# Designing a minibinder against antitoxin HicB

The target is antitoxin HicB from Austwickia chelonae.

Target sequence: MNQSTLSVIAKRWRRGWELHIDGYGVTQSRTLDQESVVREVRDYVTLETGVPCTADMNLAIDLGGYEAQVKAAQEATELAALATQRAATQAREVAVELRSMGLSVTDSAAVMGVSRGRISQLVR

Starting binder: RIPKLEGYQDLPFEIRDLIGRIQYKMVVAAAELEGGPLSPEERKRIYEFIDRLTAARARLYRKARQ

Structure prediction before any mutation:
Amino acid sequence: MNQSTLSVIAKRWRRGWELHIDGYGVTQSRTLDQESVVREVRDYVTLETGVPCTADMNLAIDLGGYEAQVKAAQEATELAALATQRAATQAREVAVELRSMGLSVTDSAAVMGVSRGRISQLVR
Amino acid sequence: RIPKLEGYQDLPFEIRDLIGRIQYKMVVAAAELEGGPLSPEERKRIYEFIDRLTAARARLYRKARQ
Repeated sequence: MNQSTLSVIAKRWRRGWELHIDGYGVTQSRTLDQESVVREVRDYVTLETGVPCTADMNLAIDLGGYEAQVKAAQEATELAALATQRAATQAREVAVELRSMGLSVTDSAAVMGVSRGRISQLVR
Repeated sequence: RIPKLEGYQDLPFEIRDLIGRIQYKMVVAAAELEGGPLSPEERKRIYEFIDRLTAARARLYRKARQ
């Protein structure tokens, strides 16, 4: 079985979605969650070919030209989440080191520019 | 009227299960034709969808009878 990745474009259709499957045709899904899209696409391809479909797929969403703005917002959100996670990890490491060096909670807070309660939280 | 499919019970379970899901999609689409107002283009696309599913089911059934 050729397991080439299928190209699928989702277009808004009433209160659901048309799934345009390159090389095959168009089917429908109520939602865009991964499980639903995979099932609907595989079902349609299986119906058309008579052979069970196990292909993976790439889904692109056609929002009439707004896709780049949505993608940019998603990327910015991901970067912010990563930056927050890194900052929390670095803050914990620094707080622990300062305490291990013998700095008081008060002095550690002053060095890091945070509250004393925050130092206590970070070193727990 | 319920379509009669000779040889349906000879199909693999996975294919019978698929046909069931496709029939449900066709029923839902047909109900949309009888629901609220539809533009002529919306009505056309619903009929085209039902026709595509009907034709594909017929082709699958013919293969199963070989």

Every structure and every change in binding described here comes from computation, not from measurement.

## The contact with target Arg14

Q: The first variant combines p.Glu32Leu and p.Leu38Ile. Binder Glu32, in helix 1, forms a salt bridge with target Arg14, which binder Leu38 only grazes from a loop. How does it compare with its parent, the starting design?

A: Computed binding goes down sharply, and the parent is kept. The variant cannot be placed reliably on the target. Leucine cannot pair with arginine's charge, so the lost bridge is a likely cause, though the loop edit may contribute.

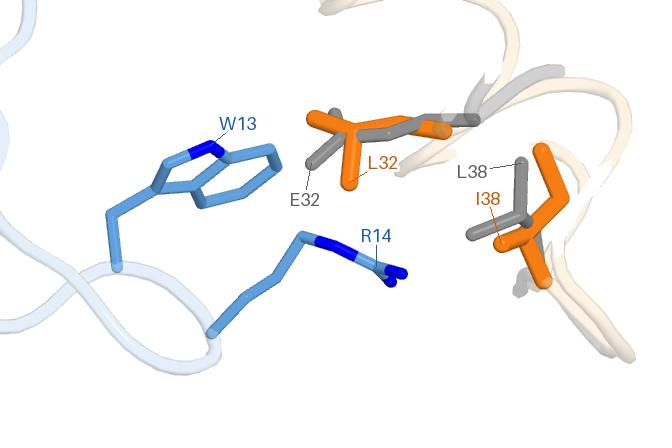
The edits p.Glu32Leu and p.Leu38Ile are overlaid on the parent's pose, with old side chains gray, new ones orange, and target Trp13 and Arg14 blue. The close-ups each come from a single predicted structure, whose polar contacts are dashed; the text follows the consensus of the predictions, so the two can differ.

## The target's helix and strand

Q: Binder Leu18, in helix 1, rests against Asp43, Thr46 and Leu47 of the target's helix. Binder Phe49, in helix 2, covers target strand residues Thr27 and Gln28. What follows from p.Leu18Gln with p.Phe49Leu?

A: The modelled interaction gets much weaker, so neither edit is kept. No dependable pose emerges. A more polar side chain on the helix and a smaller one on the strand may loosen both patches.

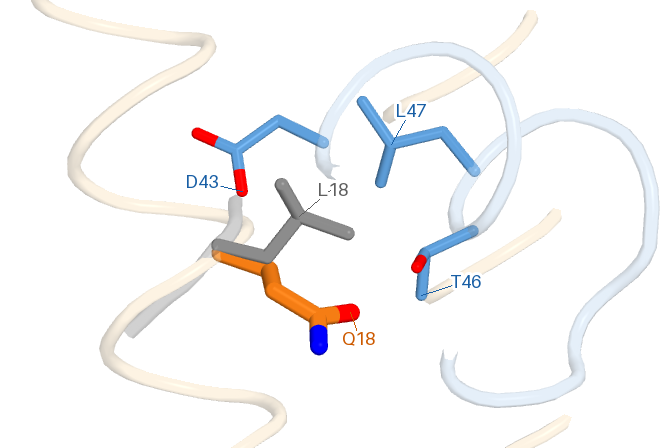
The edit p.Leu18Gln is shown beside target Asp43, Thr46 and Leu47.

Q: The edit p.Leu18Ala shortens that same leucine, while p.Val28Glu replaces a helix 1 valine with no lasting target contact. What does this pair do?

A: Computed binding goes up, and this variant becomes the parent. Binder Ala18 still meets target Asp43 and Thr46, though not Leu47, and binder Glu28 forms a salt bridge with target Arg30. Binder Ile15 now reaches target Thr46 and Pro52, and binder Arg21 touches target Arg39. The new charge pair, a closer fit of helix 1, or both could explain the gain.

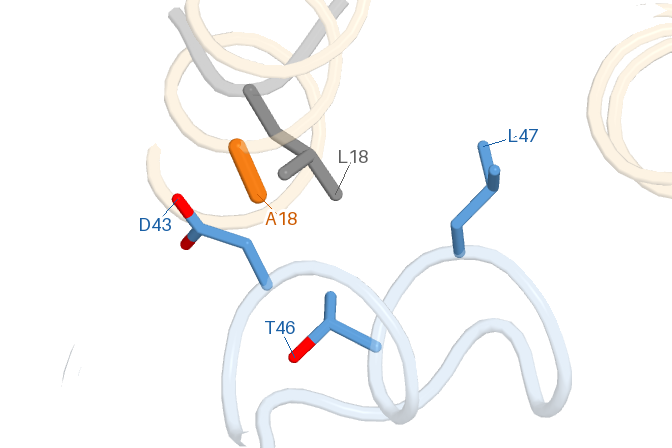
The edit p.Leu18Ala appears with target Asp43, Thr46 and Leu47.

Q: Binder Glu42, in helix 2, touches target Trp13 and pairs with target Arg14, while binder Phe49 lies over the strand. How do p.Glu42Ala and p.Phe49Arg fare?

A: The predicted effect is strongly negative, and the parent stays. The binder's placement becomes uncertain, plausibly because it gives up a salt bridge and an aromatic contact together.

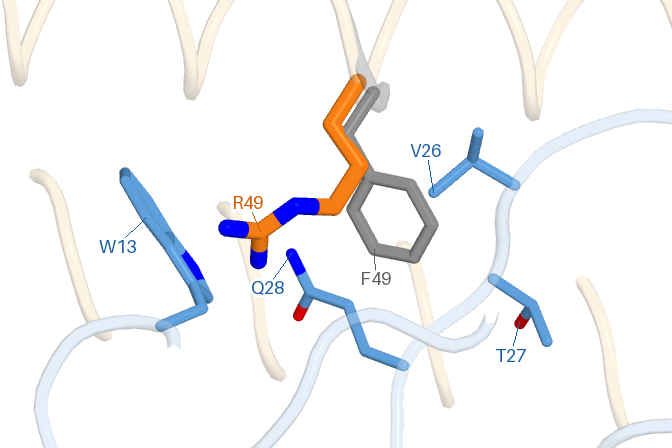
The edit p.Phe49Arg is overlaid on the parent's pose near target Trp13, Val26, Thr27 and Gln28.

Q: Binder Ala18 touches target Asp43 and Thr46, and nearby binder Gly20 has no regular partner on the target. What about p.Ala18Val with p.Gly20Arg?

A: The modelled interaction gets stronger, and both edits pass into the new parent. Binder Val18 keeps the same partners, and Arg20 finds no steady one. Contacts from binder Ile15 to target Thr46 and from binder Arg21 to target Arg39 disappear. The contacts do not explain the gain; valine may fill the space better, or replacing glycine may steady the helix.

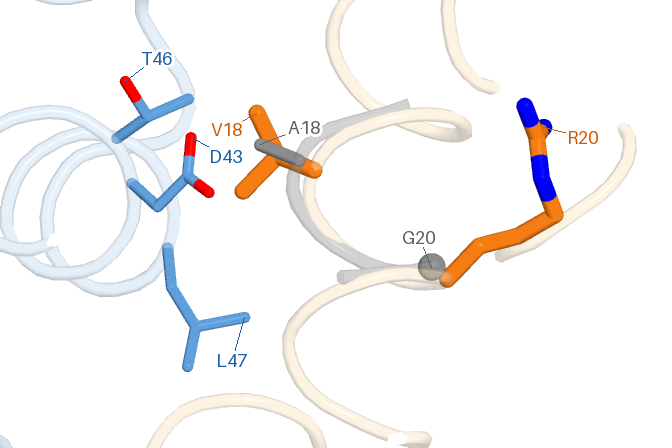
The edits p.Ala18Val and p.Gly20Arg are shown with target Asp43, Thr46 and Leu47.

## The target's loops and the binder's second helix

Q: In helix 1, binder Ile15 sits against target loop residues Val51 and Pro52, and binder Glu32 pairs with target Arg14. What happens with p.Ile15Lys and p.Glu32Gln?

A: Computed binding drops a long way, and the parent stands. Binder Lys15 hydrogen-bonds to the backbone of target Gly50, binder Gln32 to target Trp13 and Gln28, and binder Lys63 to the backbone of target Thr49. These bonds apparently cannot repay the lost nonpolar contact and salt bridge, perhaps because polar groups already bond well with water.

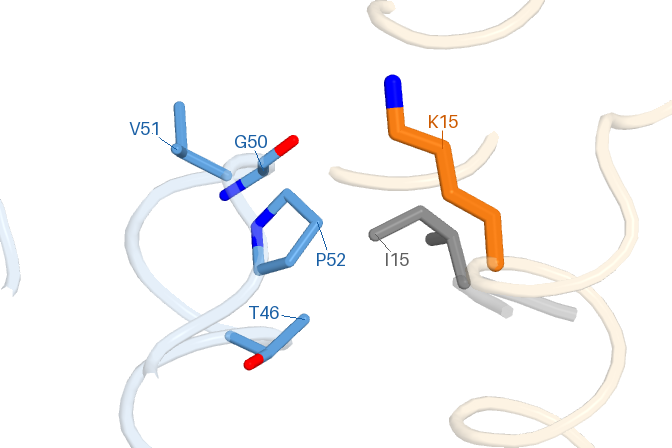
The edit p.Ile15Lys is drawn with target Thr46, Gly50, Val51 and Pro52.

Q: Binder Phe49 covers target Thr27 and Gln28, and binder Leu53, a turn away, meets target Tyr44. What is the effect of p.Phe49Glu with p.Leu53Phe?

A: The predicted effect is negative, so both are discarded. Binder Glu49 only brushes target Gln28, and binder Phe53 meets target Leu47 instead of Tyr44. Other packing against target Trp13, Val26 and Gln28 is lost. A ring farther along the helix seems no substitute for one over the strand.

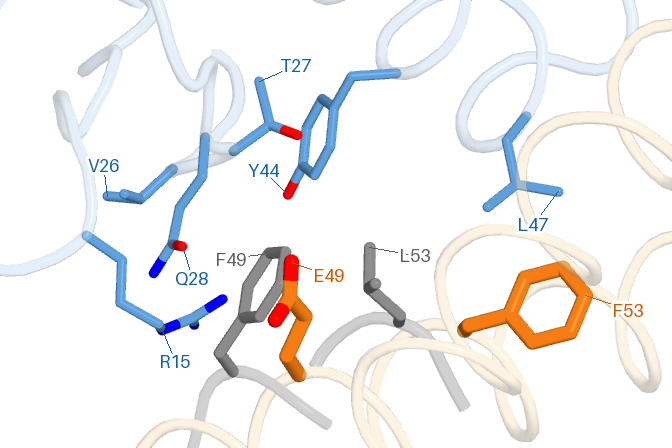
The edits p.Phe49Glu and p.Leu53Phe appear with target residues including Thr27, Gln28, Tyr44 and Leu47.

Q: Also in helix 2, binder Ile46 leans on target Trp13, and binder Arg59 forms a salt bridge with target Glu48. Where do p.Ile46Met and p.Arg59His lead?

A: The modelled interaction gets far weaker, leaving the parent in place. Binder Met46 still reaches the tryptophan, but His59 holds no stable contact. Histidine is shorter than arginine and mostly neutral, making the lost bridge the likelier cause.

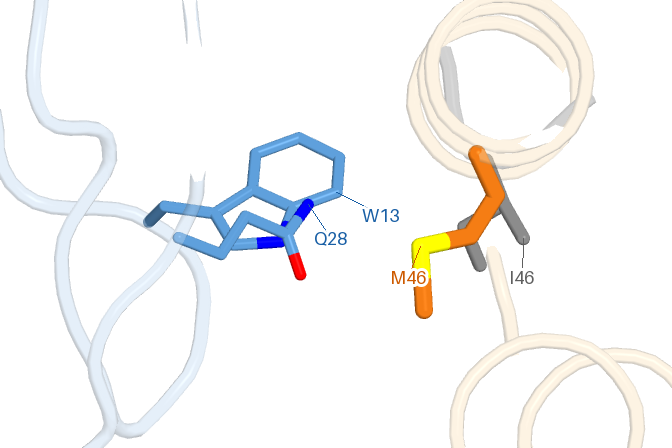
The edit p.Ile46Met is shown near target Trp13 and Gln28.

## Charged and aromatic residues across the interface

Q: Binder Val18 touches target Asp43 and Thr46. Binder Lys25, in helix 1, pairs with target Glu40 and hydrogen-bonds to the backbone of target Gln28. What comes of p.Val18Glu with p.Lys25Gln?

A: Computed binding goes down steeply, and neither edit survives. There is no trustworthy pose to inspect, but adding a negative charge and removing a positive one probably suits this acidic target helix poorly.

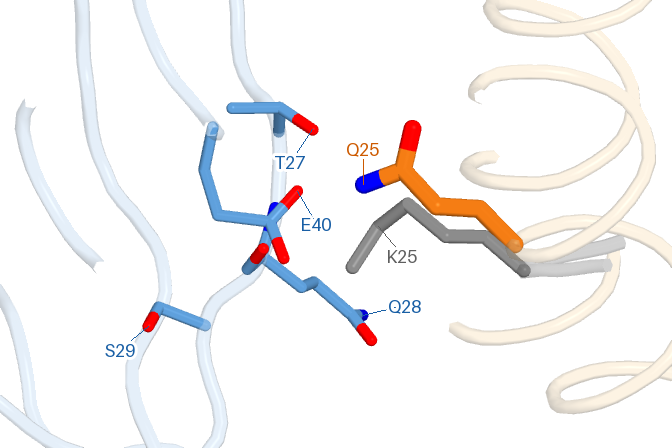
The edit p.Lys25Gln is overlaid on the parent's pose beside target Thr27, Gln28, Ser29 and Glu40.

Q: Binder Glu42 contacts target Trp13 and Arg14, and binder Phe49 contacts target Thr27 and Gln28. What if p.Glu42Ala is combined with p.Phe49Glu?

A: The predicted effect is large and negative, so the parent remains. No clear binding arrangement is found. The variant pairing p.Phe49Glu with p.Leu53Phe suffers less, which hints that binder Glu42 matters without isolating it.

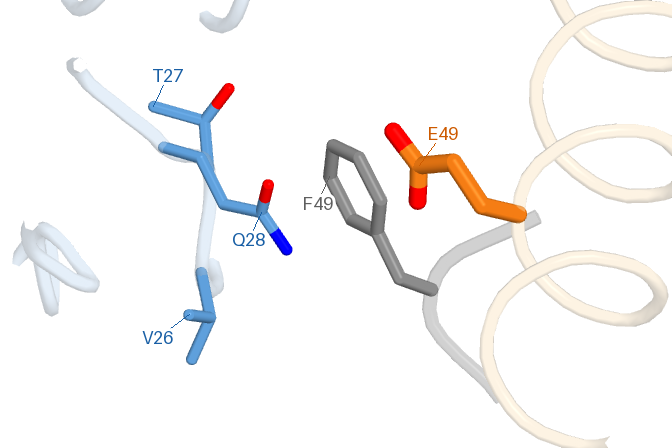
The edit p.Phe49Glu is drawn beside target Val26, Thr27 and Gln28.

Q: In helix 2, binder Arg45 lies against target Trp13 and pairs with target Glu18, while binder Leu60 touches target Leu47. How does a variant with p.Arg45Ala and p.Leu60Asn do?

A: Its modelled interaction is much weaker, and it is set aside. Its position on the target is unresolved. Alanine lacks arginine's reach and charge, and asparagine is a poor partner for leucine, so both ends of the helix may lose their hold.

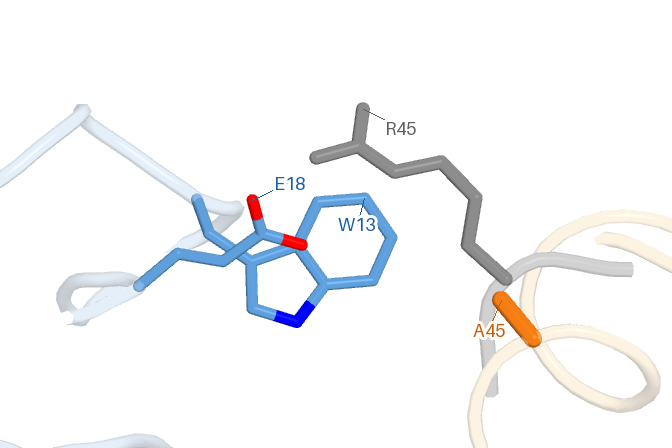
The edit p.Arg45Ala is superimposed on the parent's pose with target Trp13 and Glu18.

Q: The edit p.Glu42Gln neutralizes a partner of target Trp13 and Arg14, and p.Leu53Asn puts a polar group where leucine meets target Tyr44. What results?

A: Computed binding falls far below that of the parent, which is retained. Binder Gln42 keeps the tryptophan contact without the salt bridge, and binder Asn53 shifts to target Leu47. Binder Arg52 also loses its hydrogen bond to the backbone of target Val26. Keeping roughly the same size seems insufficient when charge and polarity change.

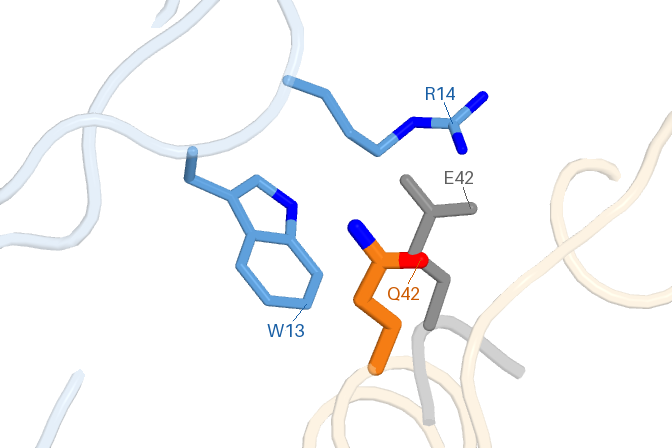
The edit p.Glu42Gln appears beside target Trp13 and Arg14.

## Around target Leu47, Trp13 and Arg14

Q: In helix 2, binder Ala56 sits against target Leu47, which binder Arg57 only skims. What do p.Ala56Val and p.Arg57Met bring?

A: The modelled interaction gets weaker, and the parent carries on. Binder Val56 touches target Tyr44, Leu47 and Glu48, while binder Met57 remains peripheral. However, binder Leu60 loses its packing against target Leu47, as does binder Lys25 against target Glu40. The bulkier valine may prop the surfaces apart, so a residue with more neighbours need not improve the overall fit.

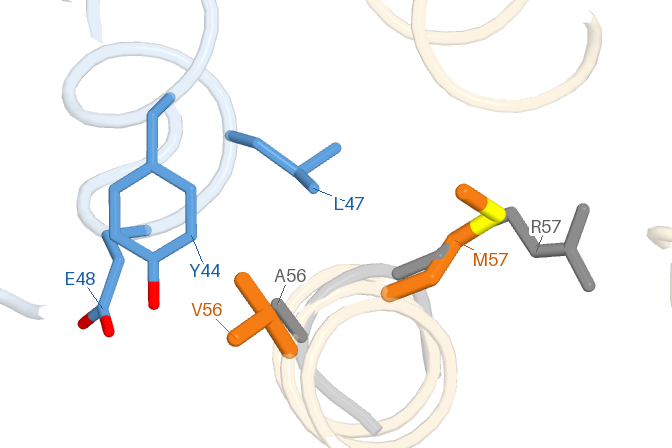
The edits p.Ala56Val and p.Arg57Met are shown with target Tyr44, Leu47 and Glu48.

Q: Binder Ile22 meets target Leu47 from helix 1, and binder Glu42 bridges to target Arg14 beside Trp13. Which way do p.Ile22Val and p.Glu42His move things?

A: The predicted effect is heavily negative, and both are dropped. Binder Val22 still meets the leucine, and binder His42 touches target Trp13 and Arg14 without a salt bridge. The missing charge is a reasonable suspect, although the smaller valine may also cost something.

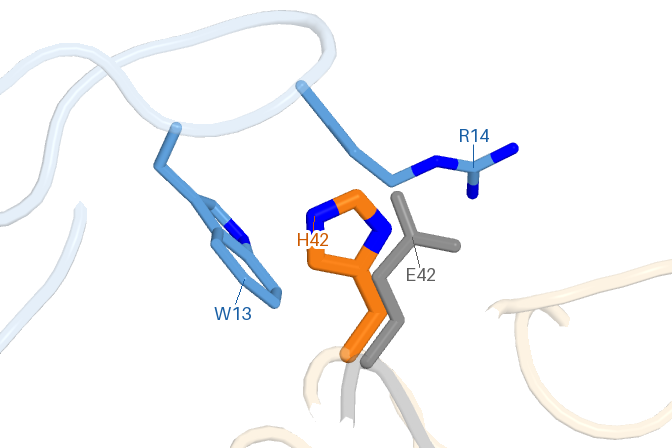
The edit p.Glu42His is drawn with target Trp13 and Arg14.

Q: Binder Arg21, in helix 1, pairs with target Asp43, and binder Glu42 with target Arg14. What happens when p.Arg21Leu and p.Glu42Leu make both nonpolar?

A: Computed binding goes down greatly, so the parent holds. The variant has no convincing placement, probably because leucine can replace neither salt bridge.

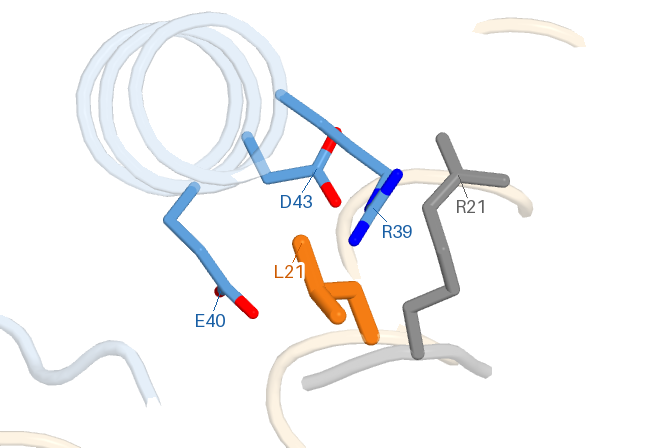
The edit p.Arg21Leu is overlaid on the parent's pose near target Arg39, Glu40 and Asp43.

Q: Binder Glu42 and Ile46 both touch target Trp13, and the glutamate also pairs with target Arg14. How about p.Glu42Arg with p.Ile46Val?

A: The modelled interaction weakens markedly, and the edits are not kept. Binder Val46 stays on the tryptophan, but binder Arg42 hardly reaches either target residue. Binder Arg21 also lies close to the like-charged target Arg39. The charge reversal probably turns an attraction to target Arg14 into repulsion.

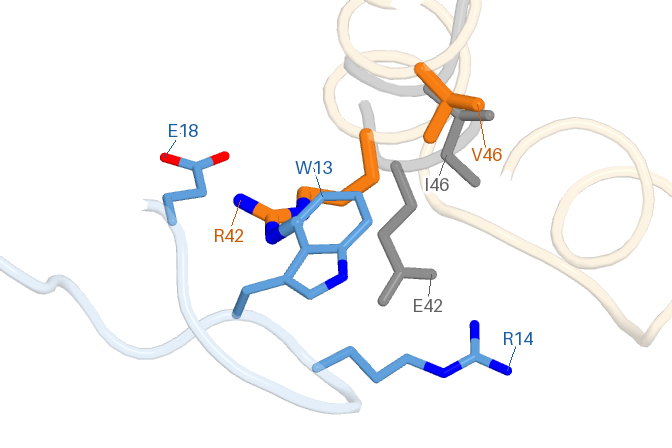
The edits p.Glu42Arg and p.Ile46Val appear with target Trp13, Arg14 and Glu18.

## The acidic side of the target's helix

Q: Binder Lys25 links target Gln28 and Glu40, whereas binder Arg57 makes only glancing contact with target Leu47. What do p.Lys25Tyr and p.Arg57Tyr do?

A: They have a large negative predicted effect, and the parent is unchanged. The pose is too uncertain to read. Tyrosine cannot supply lysine's positive charge, a likely cost, though the second edit may share the blame.

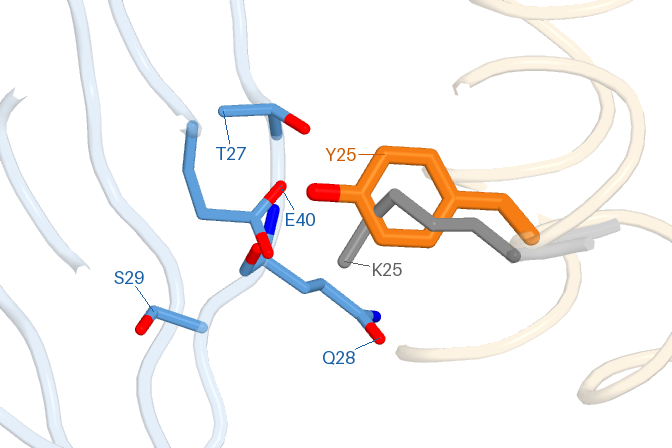
The edit p.Lys25Tyr is superimposed on the parent's pose with target Thr27, Gln28, Ser29 and Glu40.

Q: In helix 1, binder Glu14 rests on target Pro52, and binder Arg21 pairs with target Asp43. What follows from p.Glu14Gln with p.Arg21Leu?

A: Computed binding goes down sharply, and the parent stays. No reliable pose is found. Both variants carrying p.Arg21Leu behave this way, suggesting that the bridge to target Asp43 matters, though each includes another edit.

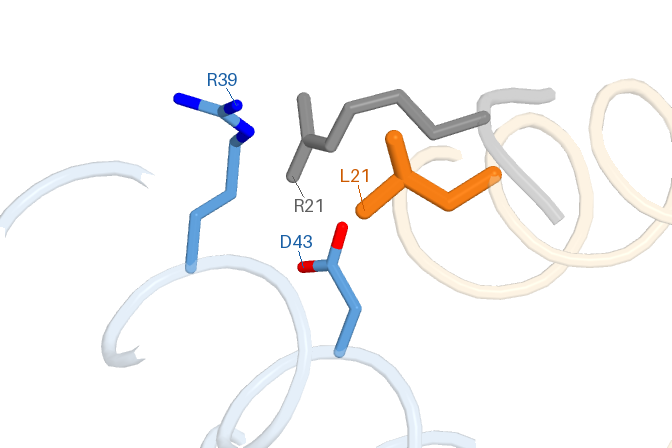
The edit p.Arg21Leu is laid over the parent's pose beside target Arg39 and Asp43.

## The whole interface

The best design overall carries p.Leu18Val, p.Gly20Arg and p.Val28Glu relative to the start. Its predicted binding is far stronger, and its interface is modelled with confidence.

Final binder: RIPKLEGYQDLPFEIRDVIRRIQYKMVEAAAELEGGPLSPEERKRIYEFIDRLTAARARLYRKARQ

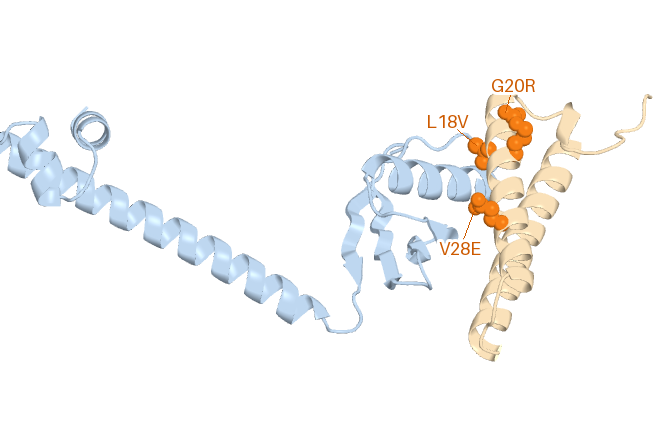
The final complex shows the target in pale blue and the binder in pale orange, with side chains that differ from the start as orange spheres.

The predictions favor a binder that matches HicB's charges site by site. Acidic binder residues at 32 and 42 pair with target Arg14, and one at 28 with target Arg30. Basic binder residues at 21, 25, 45 and 59 pair with target Asp43, Glu40, Glu18 and Glu48, respectively. Binder Lys25 and Arg52 also hydrogen-bond to the target strand's backbone.

Between these polar contacts, the predictions favor nonpolar side chains of suitable size. Binder Phe49 covers the strand, while binder Ile15, Ile46 and Leu53 meet target Pro52, Trp13 and Tyr44, respectively. Binder Ile22, Leu60 and the small Ala56 surround target Leu47, and a compact residue such as valine suits binder position 18.

Because the edits come in pairs, each single-position preference is an inference. Taken together, the predictions argue against removing or reversing the paired charges, especially binder Glu42, against making the nonpolar contacts polar, and more tentatively against adding bulk at binder position 56.